Fitting a nanobody to a loop between helices in a DUF721 domain protein

The site considered here posed a problem in mixed chemistry. It belonged to a DUF721 domain-containing protein from Candidatus Uhrbacteria, and it set a hydrophobic loop segment among acidic and basic side chains, with helices alongside. A binder had to cover nonpolar surface while accommodating the charges and backbone polar groups around it. Every structure and outcome below was computed, and none was measured in an assay.

Target sequence: MGMSSMKQLVRRQIQRKQFGTAITSSQIVGWGNEFLRDVLPFDKDADARVISYKDGFLKIVTKSGSTTQYLKEFEEELRNRMMEKFQDTKLEKVIFQINRALLEELL

Starting nanobody sequence: EVQLVESGGGLVQTGDSLRLSCAASGSTVDSDKFAWFRQAPGKQRELVARVNPDGSTSYADFAKVRFTISRDTAKQTVYLQMSSLRPEDTAVYYCAVDVKRRSYWGQGTQVTVSS

This is the structural model for those sequences.
Amino acid sequence: MGMSSMKQLVRRQIQRKQFGTAITSSQIVGWGNEFLRDVLPFDKDADARVISYKDGFLKIVTKSGSTTQYLKEFEEELRNRMMEKFQDTKLEKVIFQINRALLEELL
Amino acid sequence: EVQLVESGGGLVQTGDSLRLSCAASGSTVDSDKFAWFRQAPGKQRELVARVNPDGSTSYADFAKVRFTISRDTAKQTVYLQMSSLRPEDTAVYYCAVDVKRRSYWGQGTQVTVSS
Repeated sequence: MGMSSMKQLVRRQIQRKQFGTAITSSQIVGWGNEFLRDVLPFDKDADARVISYKDGFLKIVTKSGSTTQYLKEFEEELRNRMMEKFQDTKLEKVIFQINRALLEELL
Repeated sequence: EVQLVESGGGLVQTGDSLRLSCAASGSTVDSDKFAWFRQAPGKQRELVARVNPDGSTSYADFAKVRFTISRDTAKQTVYLQMSSLRPEDTAVYYCAVDVKRRSYWGQGTQVTVSS
């Protein structure tokens, strides 16, 4: 399994969602990555990615501990905006995992 | 509030030139760091070019020869001059600015290069 397979899976999930249906994890992942884009300087655009949402757990992979600490400052903002955007969705926890190799695979 | 509006995209042929413009408000073109990014369908967005407040620039490898980023302080506008365009340059091009450790992005302008 390579990068293209994971990208294809995420893309297919986004394409399957439409009007009046339950919110999907791929919609939340897509939105979360736009949130990360906006709260990071653009030179750090590749330093973090939301990779999954499941049962209230949002997983963010980061390049370093300093990126993780920076993004933790935005956790309340992320929660509030996510609940506004996806009103029937709960966010139990944001899970941060430092993994440079995974970020390189996602590029 | 920071707002960026890209323009100048369109359909062109291989070998053509095109200049993209990014009109900025709520930021200062000579005080903030600006960049152009692009995103082709099914791909991650990628840096094309960057200009720093001191006027220094840097470019992705694919852009070093064919593209030039510049700015006009009086018009509060950042430009991307693209020459010798190729089909693989087809993408949505985004302007971005860093202000107070966050980034702001325009909605993008489509560039399509036909064979």

Residues were numbered sequentially along each chain, without an antibody numbering scheme. In the starting model, the nanobody's three binding loops (CDR1, CDR2 and CDR3) and part of its framework met the target around its Phe42 and Asp43. Each candidate carried one swap and was compared with the parent, the best design up to that point.

Changing phenylalanine 34 to tyrosine in CDR1 gave a prediction of much poorer binding. The binder's Phe34 had only grazed the target's Phe42, and the candidate could not be placed reliably on the target. So marginal a contact did not explain the loss. This position usually faces a nanobody's core, where an added hydroxyl might have disturbed the fold.

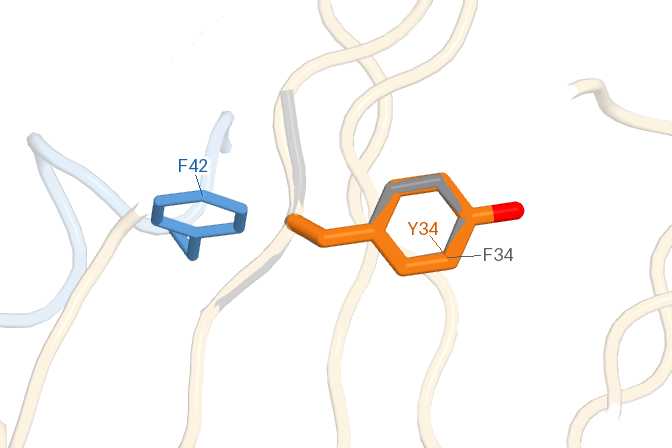
Phenylalanine 34 to tyrosine, overlaid on the parent's pose near target Phe42, with the old side chain gray, the new one orange and target residues blue. Dashes in these pictures mark polar contacts in a single prediction; the text follows the consensus of the predictions, so the two can differ.

With arginine 101 changed to isoleucine in CDR3, the candidate was predicted to bind far more weakly than the parent. Arg101 had rested against the target's Tyr70 and hydrogen-bonded to it through the binder's backbone. No dependable complex emerged with isoleucine. It retained the backbone atoms, so the cause may have been lost charge and reach, or a branched side chain that altered the loop's shape.

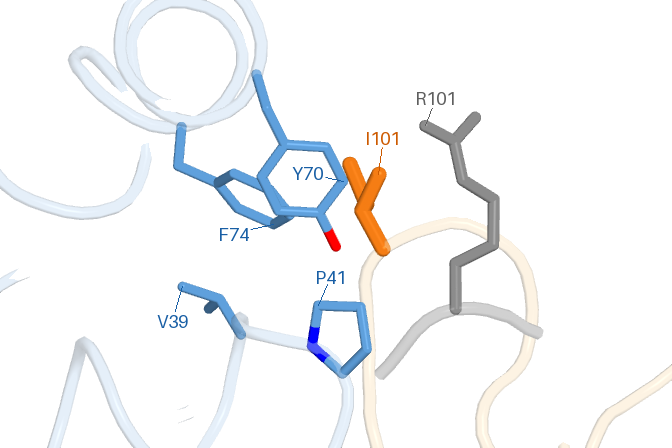
Arginine 101 to isoleucine, with target Val39, Pro41, Tyr70 and Phe74.

In the next candidate, phenylalanine 34 to alanine reduced predicted binding, plainly though less severely than tyrosine had. Alanine still brushed the target's Phe42. Elsewhere, the binder's Arg45 no longer lay near the target's like-charged Arg49, which should if anything have helped. The contacts thus offered no explanation, but both results at position 34 were consistent with phenylalanine supporting the nanobody's own structure.

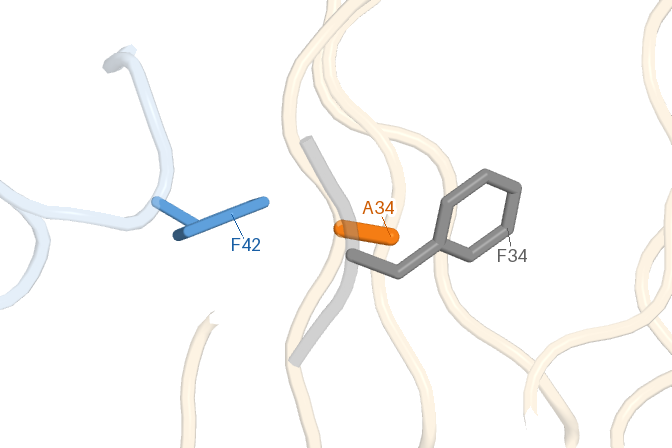
Phenylalanine 34 to alanine, beside target Phe42.

Swapping alanine 35 to proline in CDR1 sharply decreased the modelled affinity. The small methyl group of Ala35 had lain against the ring of the target's Phe42, whereas the proline candidate had no trustworthy binding geometry. Proline lacks an amide hydrogen and restricts the backbone, so it probably distorted the surface on which that ring sat.

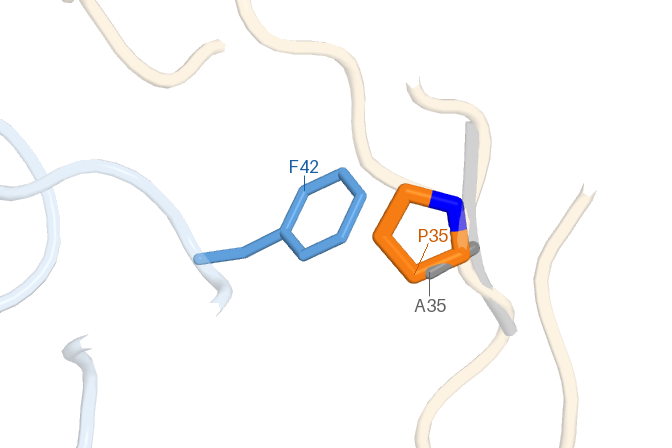
Alanine 35 to proline, overlaid on the parent's pose near target Phe42.

For arginine 50 to threonine in CDR2, the prediction was enhanced binding. Arg50 had touched the target's Phe42 and Asp43 and formed a salt bridge with the latter. Threonine kept only the contact with Phe42. An exposed salt bridge can contribute little once the costs of shedding water and ordering a long side chain are paid, and compact threonine may have met the ring more economically. This candidate became the parent.

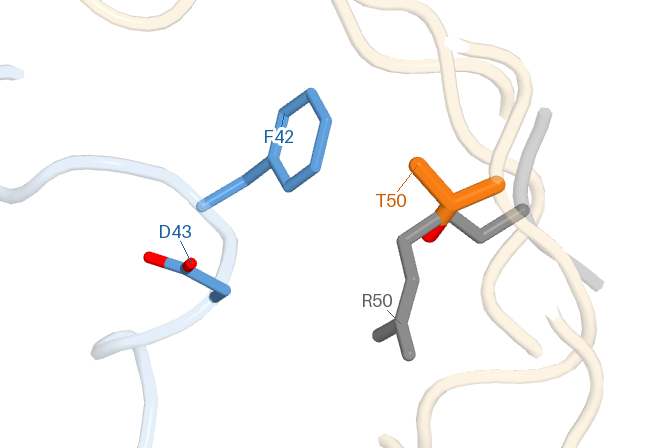
Arginine 50 to threonine, with target Phe42 and Asp43.

The swap of aspartate 98 to lysine in CDR3 was computed to lower affinity greatly. Asp98 had lain against the target's Pro41 and Phe42 and hydrogen-bonded to the backbone of Phe42. With lysine, the binding arrangement became uncertain. A positive charge might have seemed suitable near the target's Asp43, but lysine was longer and could not accept a hydrogen bond through its side chain, which probably made it a poor fit.

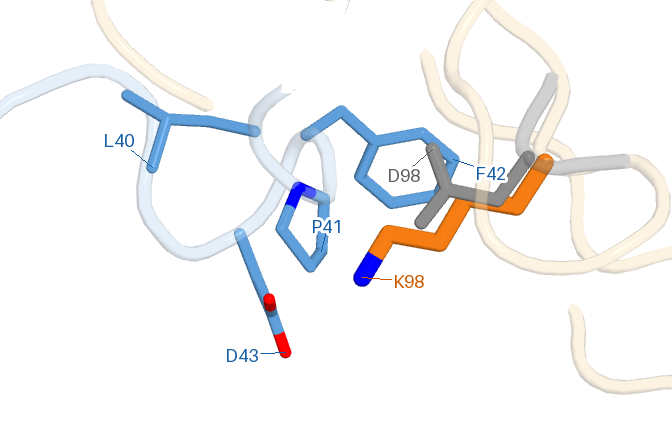
Aspartate 98 to lysine, overlaid on the parent's pose with target Leu40, Pro41, Phe42 and Asp43.

Changing threonine 50 to histidine pointed to much poorer binding in the model. Threonine's contact with the target's Phe42 had no clear successor, because the candidate did not settle convincingly on the target. The rigid, polar imidazole ring may have been awkward to accommodate beside the phenyl ring.

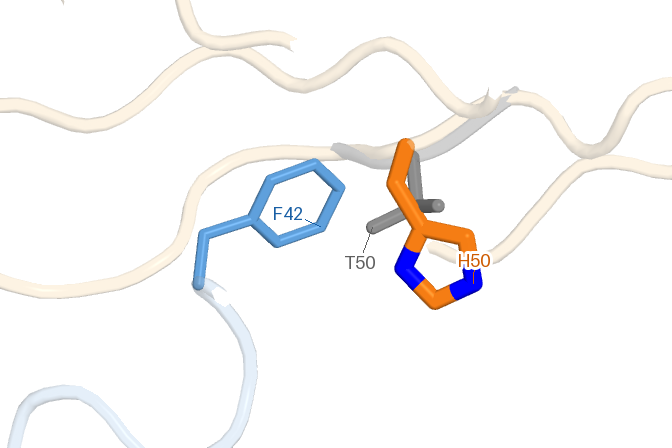
Threonine 50 to histidine, overlaid on the parent's pose near target Phe42.

A candidate carrying threonine 50 to glutamine was predicted to bind far more weakly than the parent. Again no reliable complex replaced the one in which Thr50 touched the target's Phe42. Size alone could not account for this, since the larger arginine had been accommodated. Glutamine and histidine may have offered neither threonine's compact fit nor arginine's compensating salt bridge to the target's Asp43.

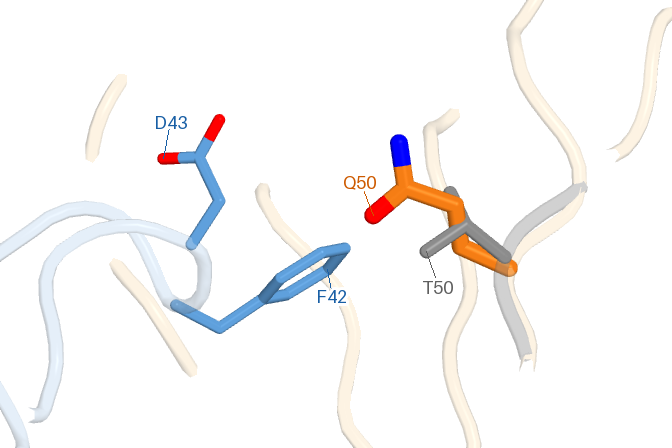
Threonine 50 to glutamine, overlaid on the parent's pose with target Phe42 and Asp43.

In CDR3, arginine 102 to glutamine reduced predicted binding severely. Arg102 had leaned on the target's Val39 and formed a salt bridge with Glu77 on a neighbouring helix. The glutamine candidate's placement was unreliable. A shorter, neutral side chain could not supply that ion pair, which suggested that this salt bridge mattered more than the one given up at position 50.

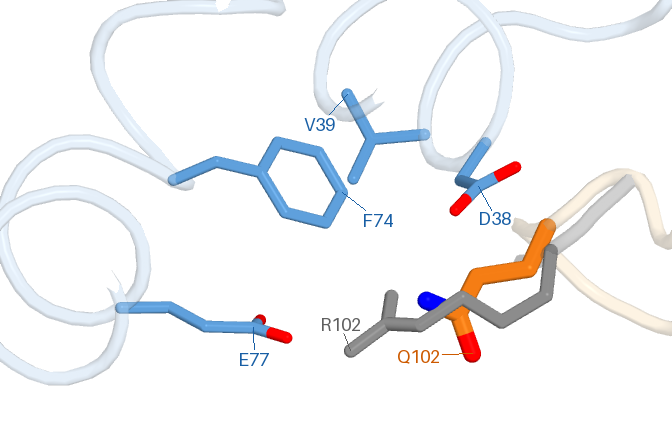
Arginine 102 to glutamine, with target Asp38, Val39, Phe74 and Glu77.

Swapping lysine 33 to arginine in CDR1 greatly decreased the computed affinity. Both side chains contacted the target's Phe42 and formed a salt bridge with Asp43. The only other change was that the binder's Arg45 again moved clear of the target's Arg49. These contacts did not explain the result, which showed that conserving a charge did not guarantee an equivalent prediction.

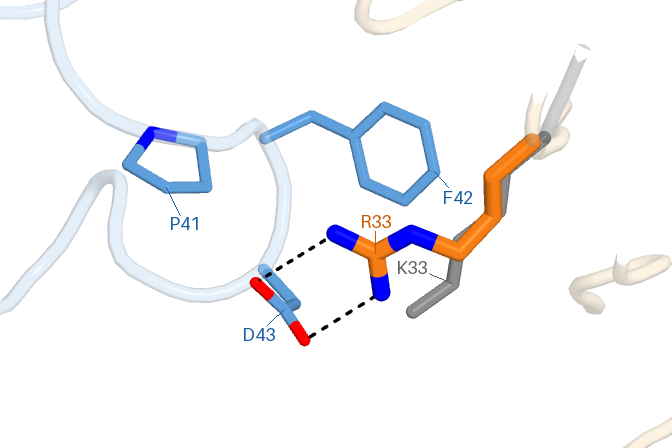
Lysine 33 to arginine, with target Pro41, Phe42 and Asp43.

For serine 103 to asparagine in CDR3, the prediction was greatly enhanced binding. In the parent, Ser103 had hydrogen-bonded to the backbone of the target's Leu40 and Phe42, and its own backbone had paired with that of Asp38. Asparagine kept the Asp38 and Leu40 bonds, reached the backbone of Arg37 in place of Phe42, and fitted against Asp38 and Phe42. Its amide, able both to donate and to accept hydrogen bonds, probably suited the exposed backbone where the target's helix gave way to the loop.

The surrounding interface shifted as well. The binder's framework Leu47 gained contact with the target's Phe42, while Thr50 lost its own. The binder's Lys33 lost its salt bridge to the target's Asp43, and Asp98 drew away from the target's Pro41. The gain may therefore have reflected a broader reseating. This candidate became the parent, with Thr50 retained.

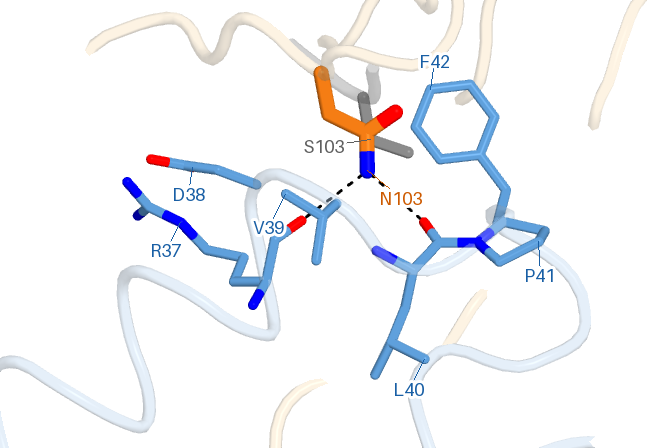
Serine 103 to asparagine, with target Arg37, Asp38, Val39, Leu40, Pro41 and Phe42.

The swap of aspartate 98 to asparagine left predicted affinity about the same. Both residues lay against the target's Phe42. Their shapes were nearly identical, so in this parent the negative charge appeared dispensable as long as the side chain stayed short and polar. The swap was not carried forward.

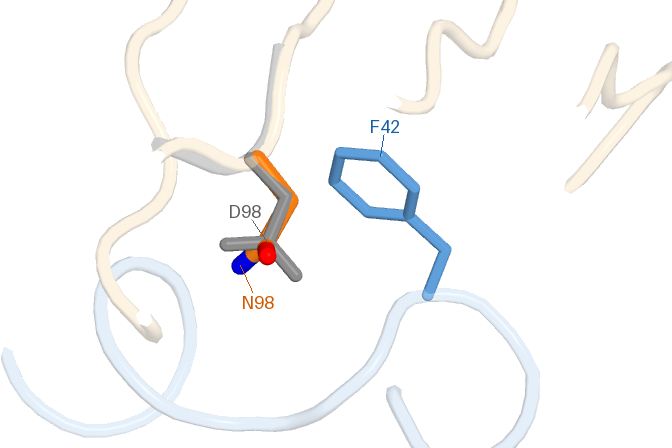
Aspartate 98 to asparagine, beside target Phe42.

Changing aspartate 98 to tyrosine gave a forecast of much poorer binding. Where aspartate had touched only the target's Phe42, tyrosine also reached Leu40 and Pro41 and hydrogen-bonded to Tyr70. The binder's Lys33 regained its contact and salt bridge with the target's Asp43, and its Arg101 met the target's Tyr70. However, framework Phe37 lost the target's Asp45, and framework Gln44 lost both a hydrogen bond to the target's Arg49 and contact with Leu107. The large ring may have tilted the nanobody, gaining loop contacts at the framework's expense.

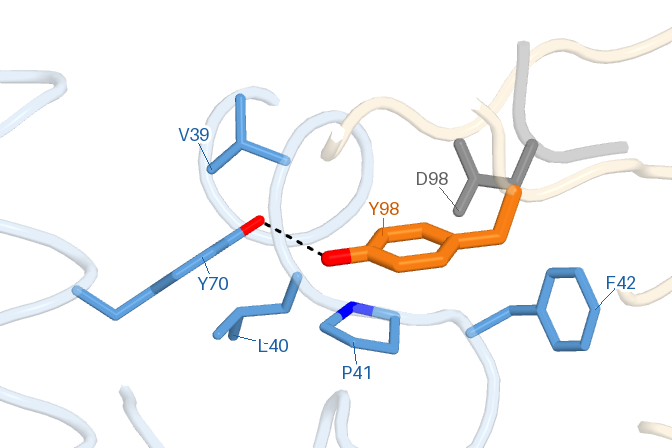
Aspartate 98 to tyrosine, with target Val39, Leu40, Pro41, Phe42 and Tyr70.

With asparagine 103 changed to tyrosine, the candidate was predicted to bind far more weakly than the parent. Asn103 had been bonded to the target's backbone at Arg37, Asp38 and Leu40, and no credible complex was obtained without it. Tyrosine was probably too large for this space, with its hydroxyl too distant to replace the amide.

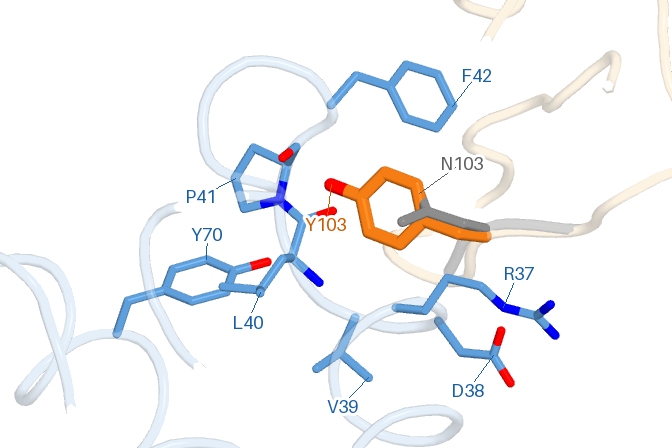
Asparagine 103 to tyrosine, overlaid on the parent's pose with target Arg37 through Phe42 and Tyr70.

In another candidate, aspartate 98 to tryptophan reduced modelled binding drastically. Aspartate's modest contact with the target's Phe42 gave way to an unresolved binding mode. Together with the lysine, asparagine and tyrosine results, this suggested that position 98 had room only for a short side chain.

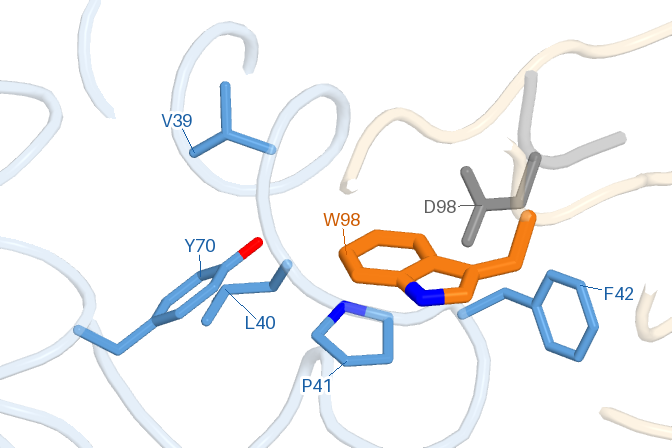
Aspartate 98 to tryptophan, with target Val39, Leu40, Pro41, Phe42 and Tyr70.

Swapping asparagine 103 to leucine greatly decreased the predicted affinity, and the candidate could not be positioned with any certainty. Leucine was close to asparagine in size and might have matched its contacts with the target's Asp38 and Phe42, but its side chain could not hydrogen-bond to the backbone of Arg37 or Leu40. Since serine had been tolerated and tyrosine had not, the position appeared to require a polar group on a short side chain.

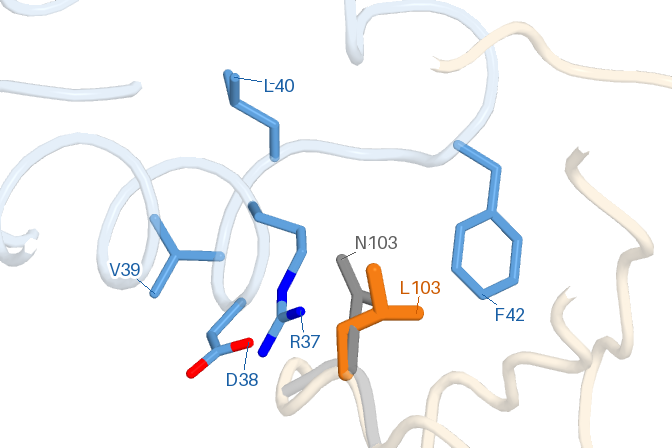
Asparagine 103 to leucine, overlaid on the parent's pose with target Arg37, Asp38, Val39, Leu40 and Phe42.

The best design carried two swaps, arginine 50 to threonine and serine 103 to asparagine. It was predicted to bind far better than the starting nanobody, and its interface was modelled with confidence.

Final nanobody sequence: EVQLVESGGGLVQTGDSLRLSCAASGSTVDSDKFAWFRQAPGKQRELVATVNPDGSTSYADFAKVRFTISRDTAKQTVYLQMSSLRPEDTAVYYCAVDVKRRNYWGQGTQVTVSS

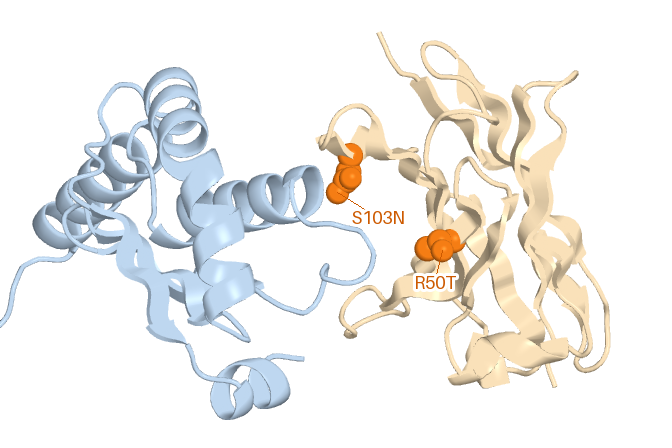
The whole final complex, with the target pale blue, the binder pale orange and the side chains that differ from the start shown as orange spheres.

Taken together, the predictions favored a binder that enclosed the target's Phe42 and hydrogen-bonded to the backbone just before it. The binder's Lys33, Ala35, Phe37, Leu47, Ala96, Asp98 and Asn103 surrounded the ring, and Asn103 also supplied the bonds to the target's Arg37, Asp38 and Leu40. On one flank, the binder's Arg101 and Arg102 paired with the target's Glu73 and Glu77, with Arg102 also against Phe74. On the other, framework Gln44, Arg45 and Trp105 engaged the target's Arg49, Asp45 and Asp38 respectively, although those binder positions were never varied.

The preferred side chains were asparagine at 103, short and polar aspartate or asparagine at 98, arginine at 101 and 102, and the original lysine, phenylalanine and alanine at 33 to 35. Threonine was favored at 50, though it no longer contacted the target in the final model. The predictions argued against long or aromatic residues at 98, leucine or tyrosine at 103, histidine or glutamine at 50, proline at 35 and uncharged replacements for either CDR3 arginine. Salt bridges to the target's Asp43 appeared dispensable, and extra contacts alone were no assurance of better predicted binding.